# Designing a nanobody against RsfS

A tyrosine on a helix is the landmark of this site on RsfS, the bacterial ribosomal silencing factor. Around it lie two phenylalanines, a tryptophan on a strand and several acidic residues. The structures here are computed, so every effect on binding is a prediction rather than a measurement.

Target sequence: MKTIDKAKLCLRVVGERKAISPVLLEIGKLSSITDYFLVASGNSSRQVQAIVRHVSTQLKNNGFRLYGIEGEQEGHWVLMDYGDVVIHIFYQPFREFYDIEGLWVEAPRIHPAAPEETESEQ

Starting nanobody: QVQLVETGGGLVQPGGSLRLSCTASGFIFSQRIMTWYRQAPGKQRELVAVIQSTGGRTNYTDSVRGRFTISRDNTKNMVYLQMNSLKPEDTAVYYCNVPPSDSWGQGTQVTVSS

Modelled complex:
């Protein structure tokens, strides 16, 4: 699977738990630390933890290796390291406080498609 | 692996100043956001200040804005907290952290008392 397809899968998966303002940042042109950041929020620490659990389950089912997870206990900022994609799930006030997206203003953004299901099967 | 060592705490009178230091190792310091937290007796640990990896952007909790300044030296793997106009309510153990890591140092005690 290409890294962009993995990153887009992650974007869909966080949306399945109503993550707030999910966005991909294309980091790979600006830094060698990873290819993509996925950034999203929950409206409570409980929702953050629920999003994280869902992501962990779905990515495991797709055969992706989790290299590390930090911050899950508090649910304020959870980092999930999948290698070429790093996922950041914040409780929203902490997203605003830390503003990690501000370090990467020049990184191209990929936003999710509108939340509309397609019924067109061909 | 993450190691954080806080120093510079002490006893100071209200209105006084202290400068805290934190030496960090076990990660690529220049690529990470650094923070200061504090914990007063009987209270939850609270976020105080944050500094971006390049040192260009900072943010502060409202109770310390205008009095505290966070800074960093990426060549020495150090983060600092300059605390001015100290008040008794600033009394706490101060911790640096590389969020969202759960690794904590011993902290450094700051006591503001007349």
């Amino acid at each position: 699977m290409k890294t962009i397809d993995k990153a887009k899968l992650c974007l869909r998966v966080v949306g399945e738990r109503k993550a707030i303002s999910p966005v991909l940042l294309e980091i790979g042109k600006l830094s060698s630390i990873t290819d993509y950041f996925l950034v999203a929020s929950g409206n409570s620490s409980r929702q953050v933890q629920a999003i994280v659990r869902h992501v962990s389950t779905q990515l495991k089912n797709n055969g992706f290796r989790l290299y590390g997870i930090e911050g899950e206990q508090e649910g304020h900022w959870v980092l999930m390291d999948y290698g070429d994609v790093v996922i950041h799930i914040f409780y929203q006030p902490f997203r605003e406080f830390y503003d990690i997206e501000g370090l990467w203003v020049e990184a191209p953004r990929i936003h999710p498609a509108a939340p509309e299901e397609t019924e067109s099967e061909q | 692996q993450v190691q954080l060592v806080e120093t510079g705490g002490g006893l100071v009178q209200p209105g006084g100043s202290l400068r805290l230091s934190c030496t960090a190792s076990g990660f690529i310091f220049s690529q990470r956001i650094m923070t200061w937290y504090r914990q007063a007796p009987g209270k939850q640990r609270e976020l105080v200040a944050v500094i971006q990896s390049t040192g260009g952007r900072t943010n502060y909790t409202d109770s310390v804005r205008g009095r505290f300044t966070i800074s960093r030296d990426n060549t020495k793997n150090m983060v600092y907290l300059q605390m001015n106009s100290l008040k008794p309510e600033d009394t706490a153990v101060y911790y640096c952290n590389v969020p969202p890591s759960d690794s904590w140092g011993q902290g450094t005690q700051v006591t503001v008392s007349s």

At the outset, all three of the nanobody's binding loops (CDRs) touch target Tyr98. Each variant mutates the baseline, meaning the best nanobody so far. Numbering is sequential along each chain and follows no antibody scheme.

Variant 1. What does R57Y do in CDR2, where Arg57 forms a salt bridge with target Asp99? Result: Predicted binding is improved, and this becomes the baseline. Tyr57 rests against Asp99 and hydrogen-bonds to the backbone of target Phe97, which apparently outweighs the lost charge pair.

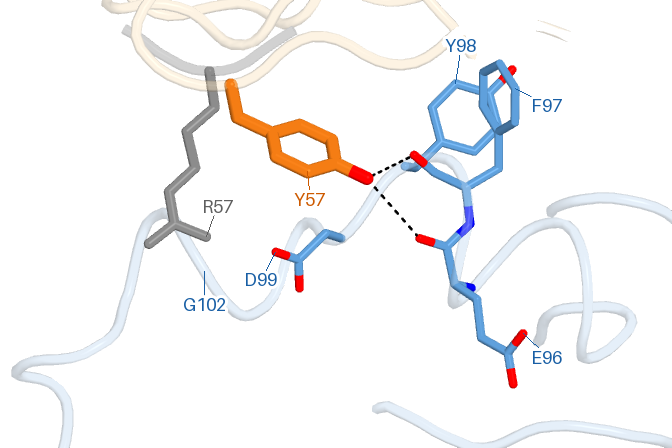
R57Y near target Phe97 and Asp99, with the old side chain gray, the new one orange and target residues blue. These views use one predicted model apiece and draw its polar contacts as dashes; the text follows the consensus of the predictions, so the two can differ.

Variant 2. Arg32 in CDR1 currently has no stable partner, while Pro100 in CDR3 sits against target Glu70, Trp77 and Leu79. What happens with R32Y and P100L? Result: The variant ranks far lower. It has no reliable modeled placement, and neither mutation can be singled out.

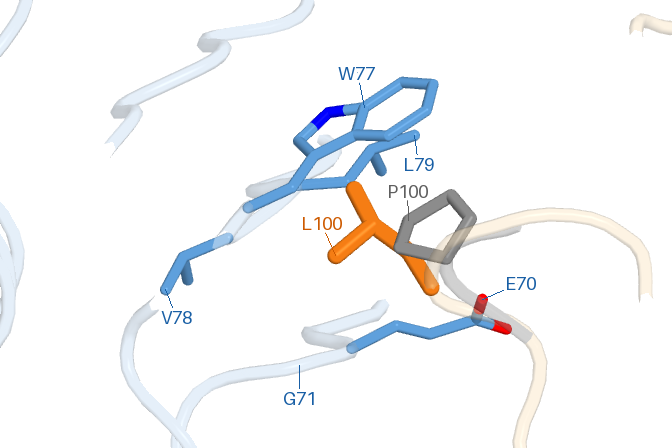
P100L overlaid on the baseline pose, near target Glu70, Trp77 and Leu79.

Variant 3. What if R32Y and P100L are joined by D102E, lengthening a CDR3 aspartate that grazes target Glu70 and Gly71? Result: Predicted binding is greatly reduced. The pose is again uncertain, so the longer acid does not rescue this pair.

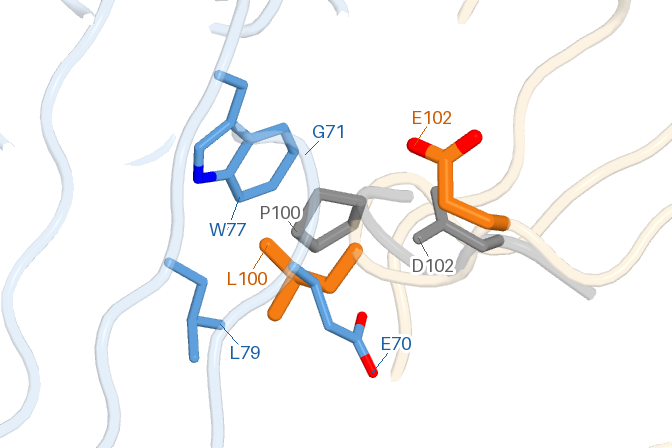
P100L and D102E overlaid on the baseline pose, near target Glu70, Gly71 and Trp77.

Variant 4. How do S53K, S101I and D102F fare together? Ser53 in CDR2 only brushes target Leu103, Ser101 in CDR3 skims target Glu70, and Asp102 lightly meets target Glu70 and Gly71. Result: The trio is far inferior by the score. No dependable pose emerges; the added bulk may be hard to accommodate at one or more of these positions.

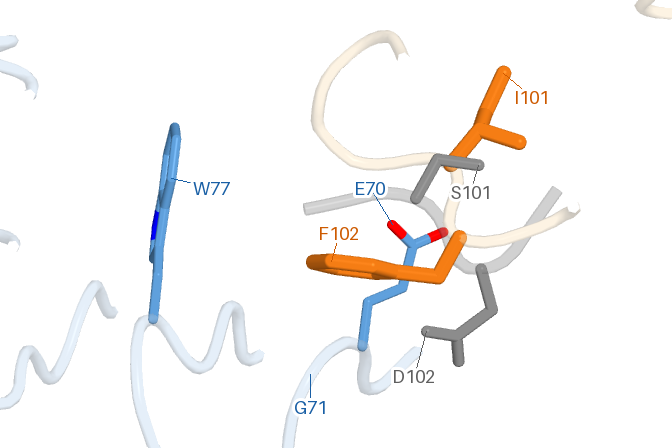
D102F and S101I superimposed on the baseline pose, beside target Glu70, Gly71 and Trp77.

Variant 5. What about I33L, P99Y and S101K? Ile33 in CDR1 contacts target Tyr98, Ile100 and Leu103, Pro99 in CDR3 lies against target Trp77 and Tyr98, and Ser101 skims target Glu70. Result: Predicted affinity is much lower. The placement is unresolved. A tyrosine might crowd the aromatic rings that proline fits against, but that change is not tested alone.

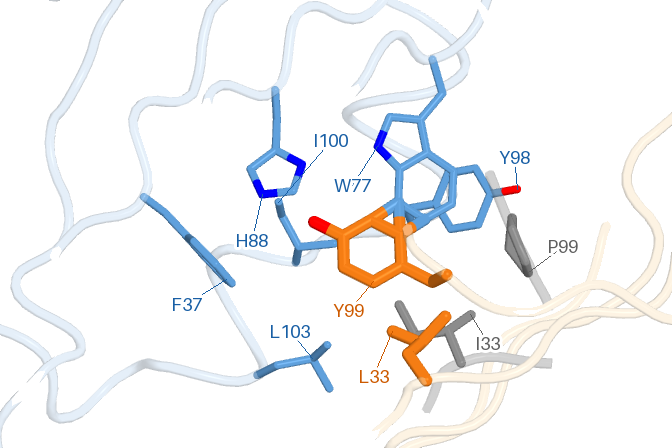
P99Y and I33L with target Trp77, Tyr98, Ile100 and Leu103.

Variant 6. What follows from pairing I33T, a smaller, polar side chain beside target Tyr98, with P100L beside target Trp77? Result: This pair ranks far below the baseline. The model gives no trustworthy contacts to explain why.

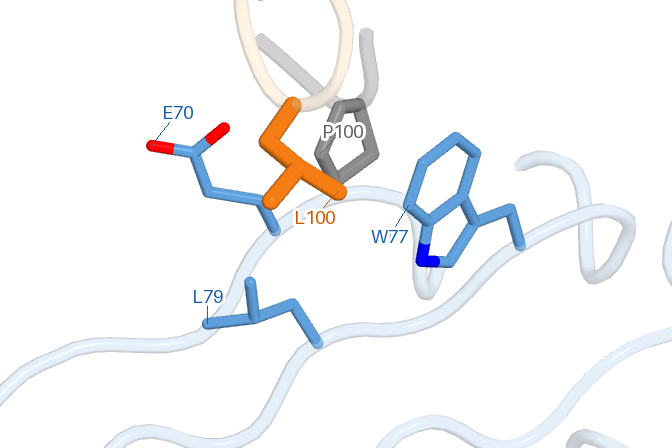
P100L with target Glu70, Trp77 and Leu79.

Variant 7. What does P100L do alone, replacing the proline that meets target Glu70, Trp77 and Leu79? Result: Predicted binding is sharply reduced. This mutation is enough to leave the pose uncertain, perhaps because this version of CDR3 relies on proline's rigidity.

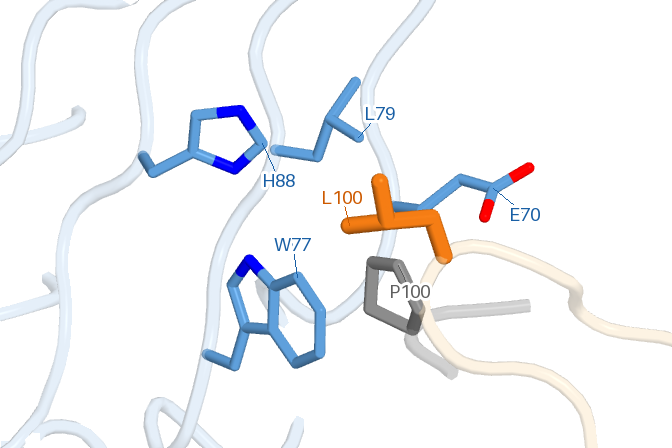
P100L laid onto the baseline pose, beside target Glu70, Trp77 and Leu79.

Variant 8. What if P100L, S101L and D102E together rewrite the CDR3 stretch facing target Glu70, Gly71, Trp77 and Leu79? Result: The variant ranks higher, and all three mutations carry forward. Leu100 keeps proline's partners and adds a backbone-to-backbone hydrogen bond with target Gly71, while Leu101 hardly touches the target. Glu102 lies along target Gly71, Gln73 and Glu74, bonding to the Glu74 backbone despite the nearby like charge. Elsewhere, binder Ile33 loses contact with target Ile100, and binder Tyr37 and Gln52 lose hydrogen bonds to target Tyr98 and Asp99, respectively. Leucine's value at position 100 seems to depend on its neighbors.

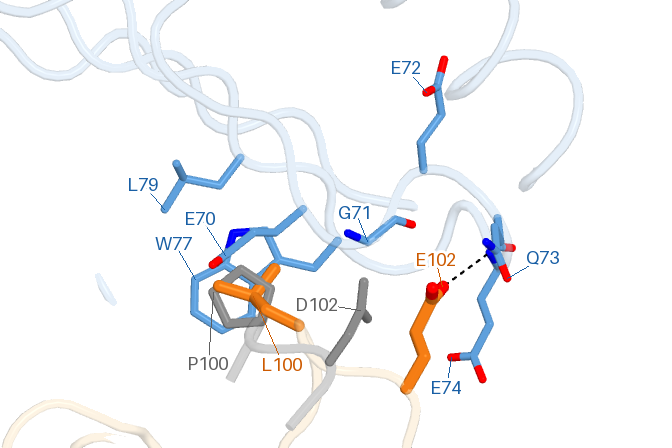
P100L and D102E with target Glu70, Gly71, Gln73, Glu74 and Trp77.

Variant 9. Does T54V matter, at a CDR2 threonine with no lasting target contact? Result: Predicted affinity is higher, so Val54 joins the baseline. It has no stable partner here either, although binder Ile33 gains contact with target Tyr98. Any effect is probably indirect.

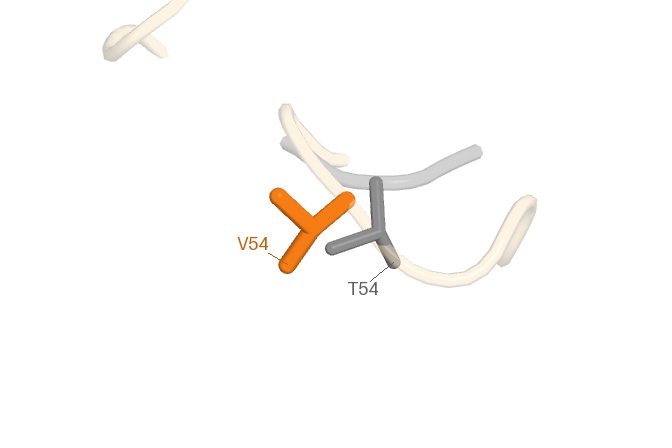
T54V, with no target residue close enough to be drawn.

Variant 10. How do I33L and L100I, two swaps between isomers, compare with the baseline? Ile33 touches target Trp77 and Tyr98, and Leu100 meets target Glu70, Gly71, Trp77 and Leu79. Result: By the score, the variant is far inferior. It lacks a reliable pose, suggesting that side-chain branching matters at one or both positions.

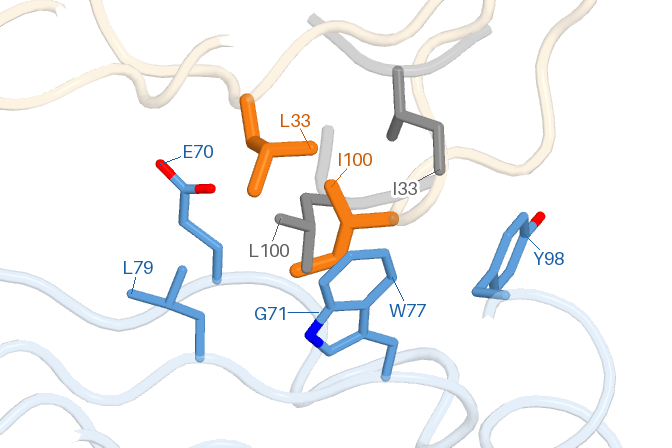
L100I and I33L with target Trp77, Leu79 and Tyr98.

Variant 11. In CDR1, Gln31 has no steady partner and Ile33 leans on target Trp77 and Tyr98. What do Q31E and I33T bring? Result: Predicted binding is improved, and both are kept. Thr33 retains the two aromatic contacts, Glu31 stays unengaged, and binder Tyr57 now reaches target Leu103. The contacts do not reveal which mutation is responsible.

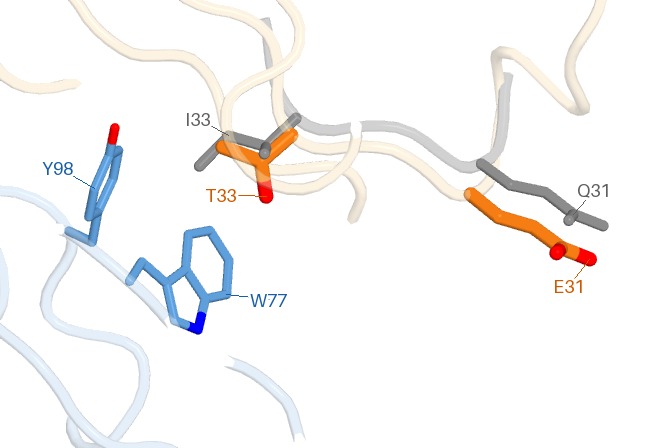
I33T and Q31E with target Trp77 and Tyr98.

Variant 12. What if Q52L and N59I make two CDR2 amides hydrophobic? Gln52 hydrogen-bonds to the backbone of target Tyr98 and touches target Leu103, while Asn59 rests on target Phe97 and bonds to its backbone. Result: Predicted affinity is far lower. No convincing pose remains, plausibly because neither new side chain can form those hydrogen bonds.

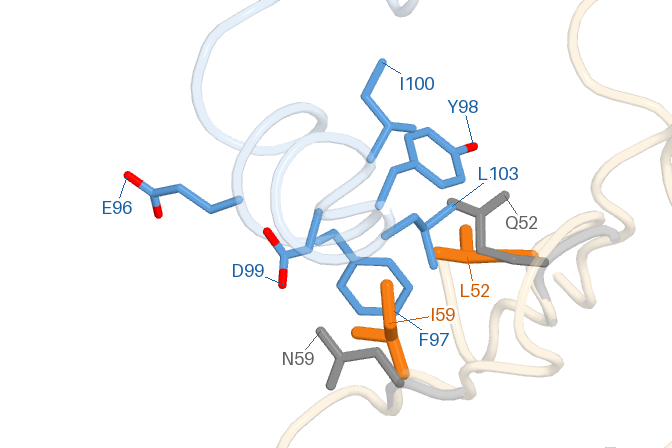
N59I and Q52L overlaid on the baseline pose, near target Phe97, Tyr98 and Leu103.

Variant 13. What does L100F do where leucine meets target Glu70, Trp77 and Leu79 and bonds to target Gly71? Result: It ranks much lower. Phe100 keeps the three packing partners, but the Gly71 bond disappears and the pose shifts. Binder Thr33, Tyr57 and Glu102 lose contacts, although binder Pro99 picks up target Trp77. The ring is probably too bulky for this arrangement.

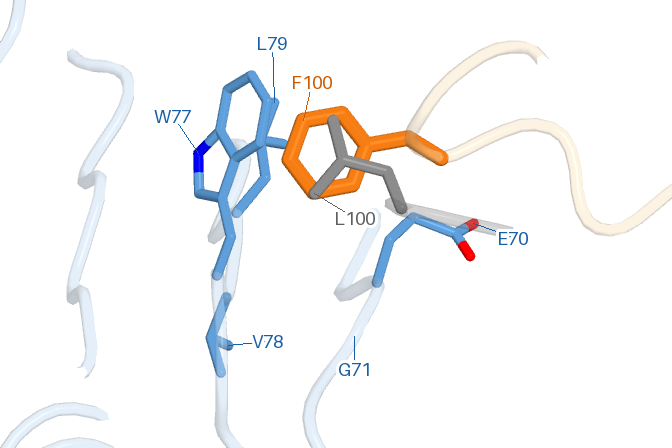
L100F with target Glu70, Gly71, Trp77 and Leu79.

Variant 14. Binder Arg32 now forms a salt bridge with target Glu70, while Tyr57 bonds to the backbone of target Phe97 and touches target Tyr98, Asp99 and Leu103. What is the effect of R32Q with Y57R? Result: Predicted binding is strongly reduced. Gln32 finds no stable partner. Arg57 trades tyrosine's contacts for a salt bridge with target Asp99 and contact with target Gly102, and binder Pro99 gains target Trp77. Losing Tyr57 likely costs something, as variant 1 suggests, and the broken Glu70 bridge may add to it.

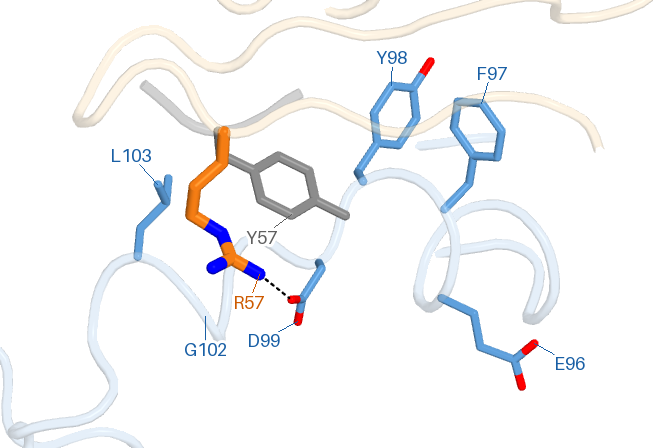
Y57R with target Phe97, Asp99, Gly102 and Leu103.

Variant 15. What happens with V50A, trimming a CDR2 valine that touches target Phe97 and Tyr98, plus L100K beside target Trp77 and Leu79? Result: The combination is far inferior by the score. Its placement is uncertain. Lost hydrophobic packing, a charge against a nonpolar patch, or both could be the cause.

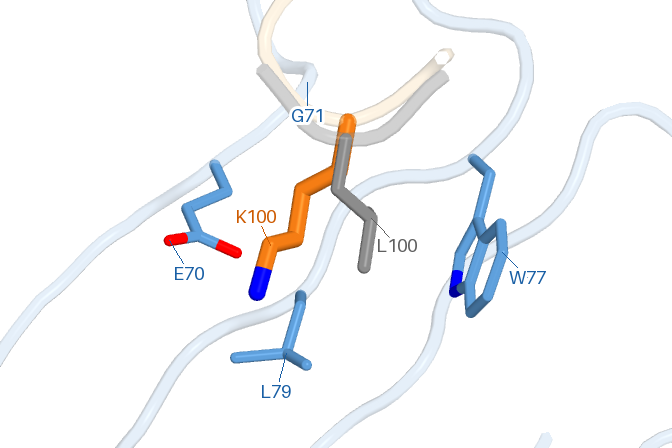
L100K superimposed on the baseline pose, near target Glu70, Trp77 and Leu79.

Variant 16. What does L100P do, returning proline to leucine's place against target Glu70, Trp77 and Leu79? Result: The variant ranks far lower. Pro100 keeps those contacts and the bond to target Gly71, and binder Pro99 gains Trp77. However, binder Thr33 loses Trp77, Tyr57 loses target Tyr98, and framework Trp104 loses its hydrogen bond to target Glu74. Proline apparently suits the original loop better than the rewritten one.

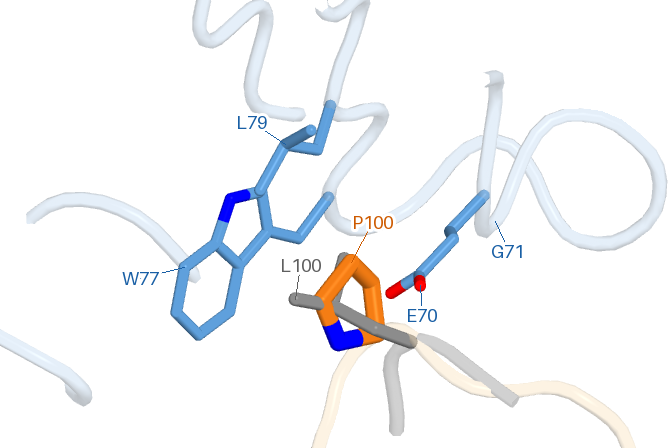
L100P with target Glu70, Gly71, Trp77 and Leu79.

The best design is variant 11, which carries Q31E, I33T, T54V, R57Y, P100L, S101L and D102E. It ranks far higher than the start, and its interface is predicted with confidence.

Final sequence: QVQLVETGGGLVQPGGSLRLSCTASGFIFSERTMTWYRQAPGKQRELVAVIQSVGGYTNYTDSVRGRFTISRDNTKNMVYLQMNSLKPEDTAVYYCNVPLLESWGQGTQVTVSS

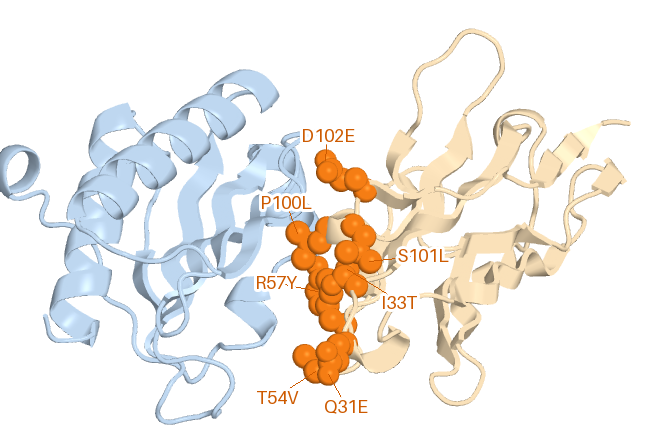
The final complex, with the target pale blue, the binder pale orange and side chains that differ from the start as orange spheres.

For this target, the predictions favor modestly sized side chains over the aromatic cluster. Binder Thr33, Thr35, Val50 and Pro99 cover target Tyr98, while framework Leu47 covers target Phe94 and Phe97. In CDR2, they favor side chains that hydrogen-bond to the target backbone at Phe97 and Tyr98, as Gln52, Tyr57 and Asn59 do. In the final model, binder Val54 also touches target Leu103, and Arg32 pairs with target Glu70.

In CDR3, the predictions favor Leu100 against target Trp77 and Leu79, but only in the loop that also carries Leu101 and Glu102, where Glu102 bonds to the backbone of target Gln73 and Glu74. In that loop, they disfavor phenylalanine or proline at position 100, as well as the combinations that put isoleucine or lysine there. They also argue against making both 52 and 59 hydrophobic, or giving up Arg32 and Tyr57 together.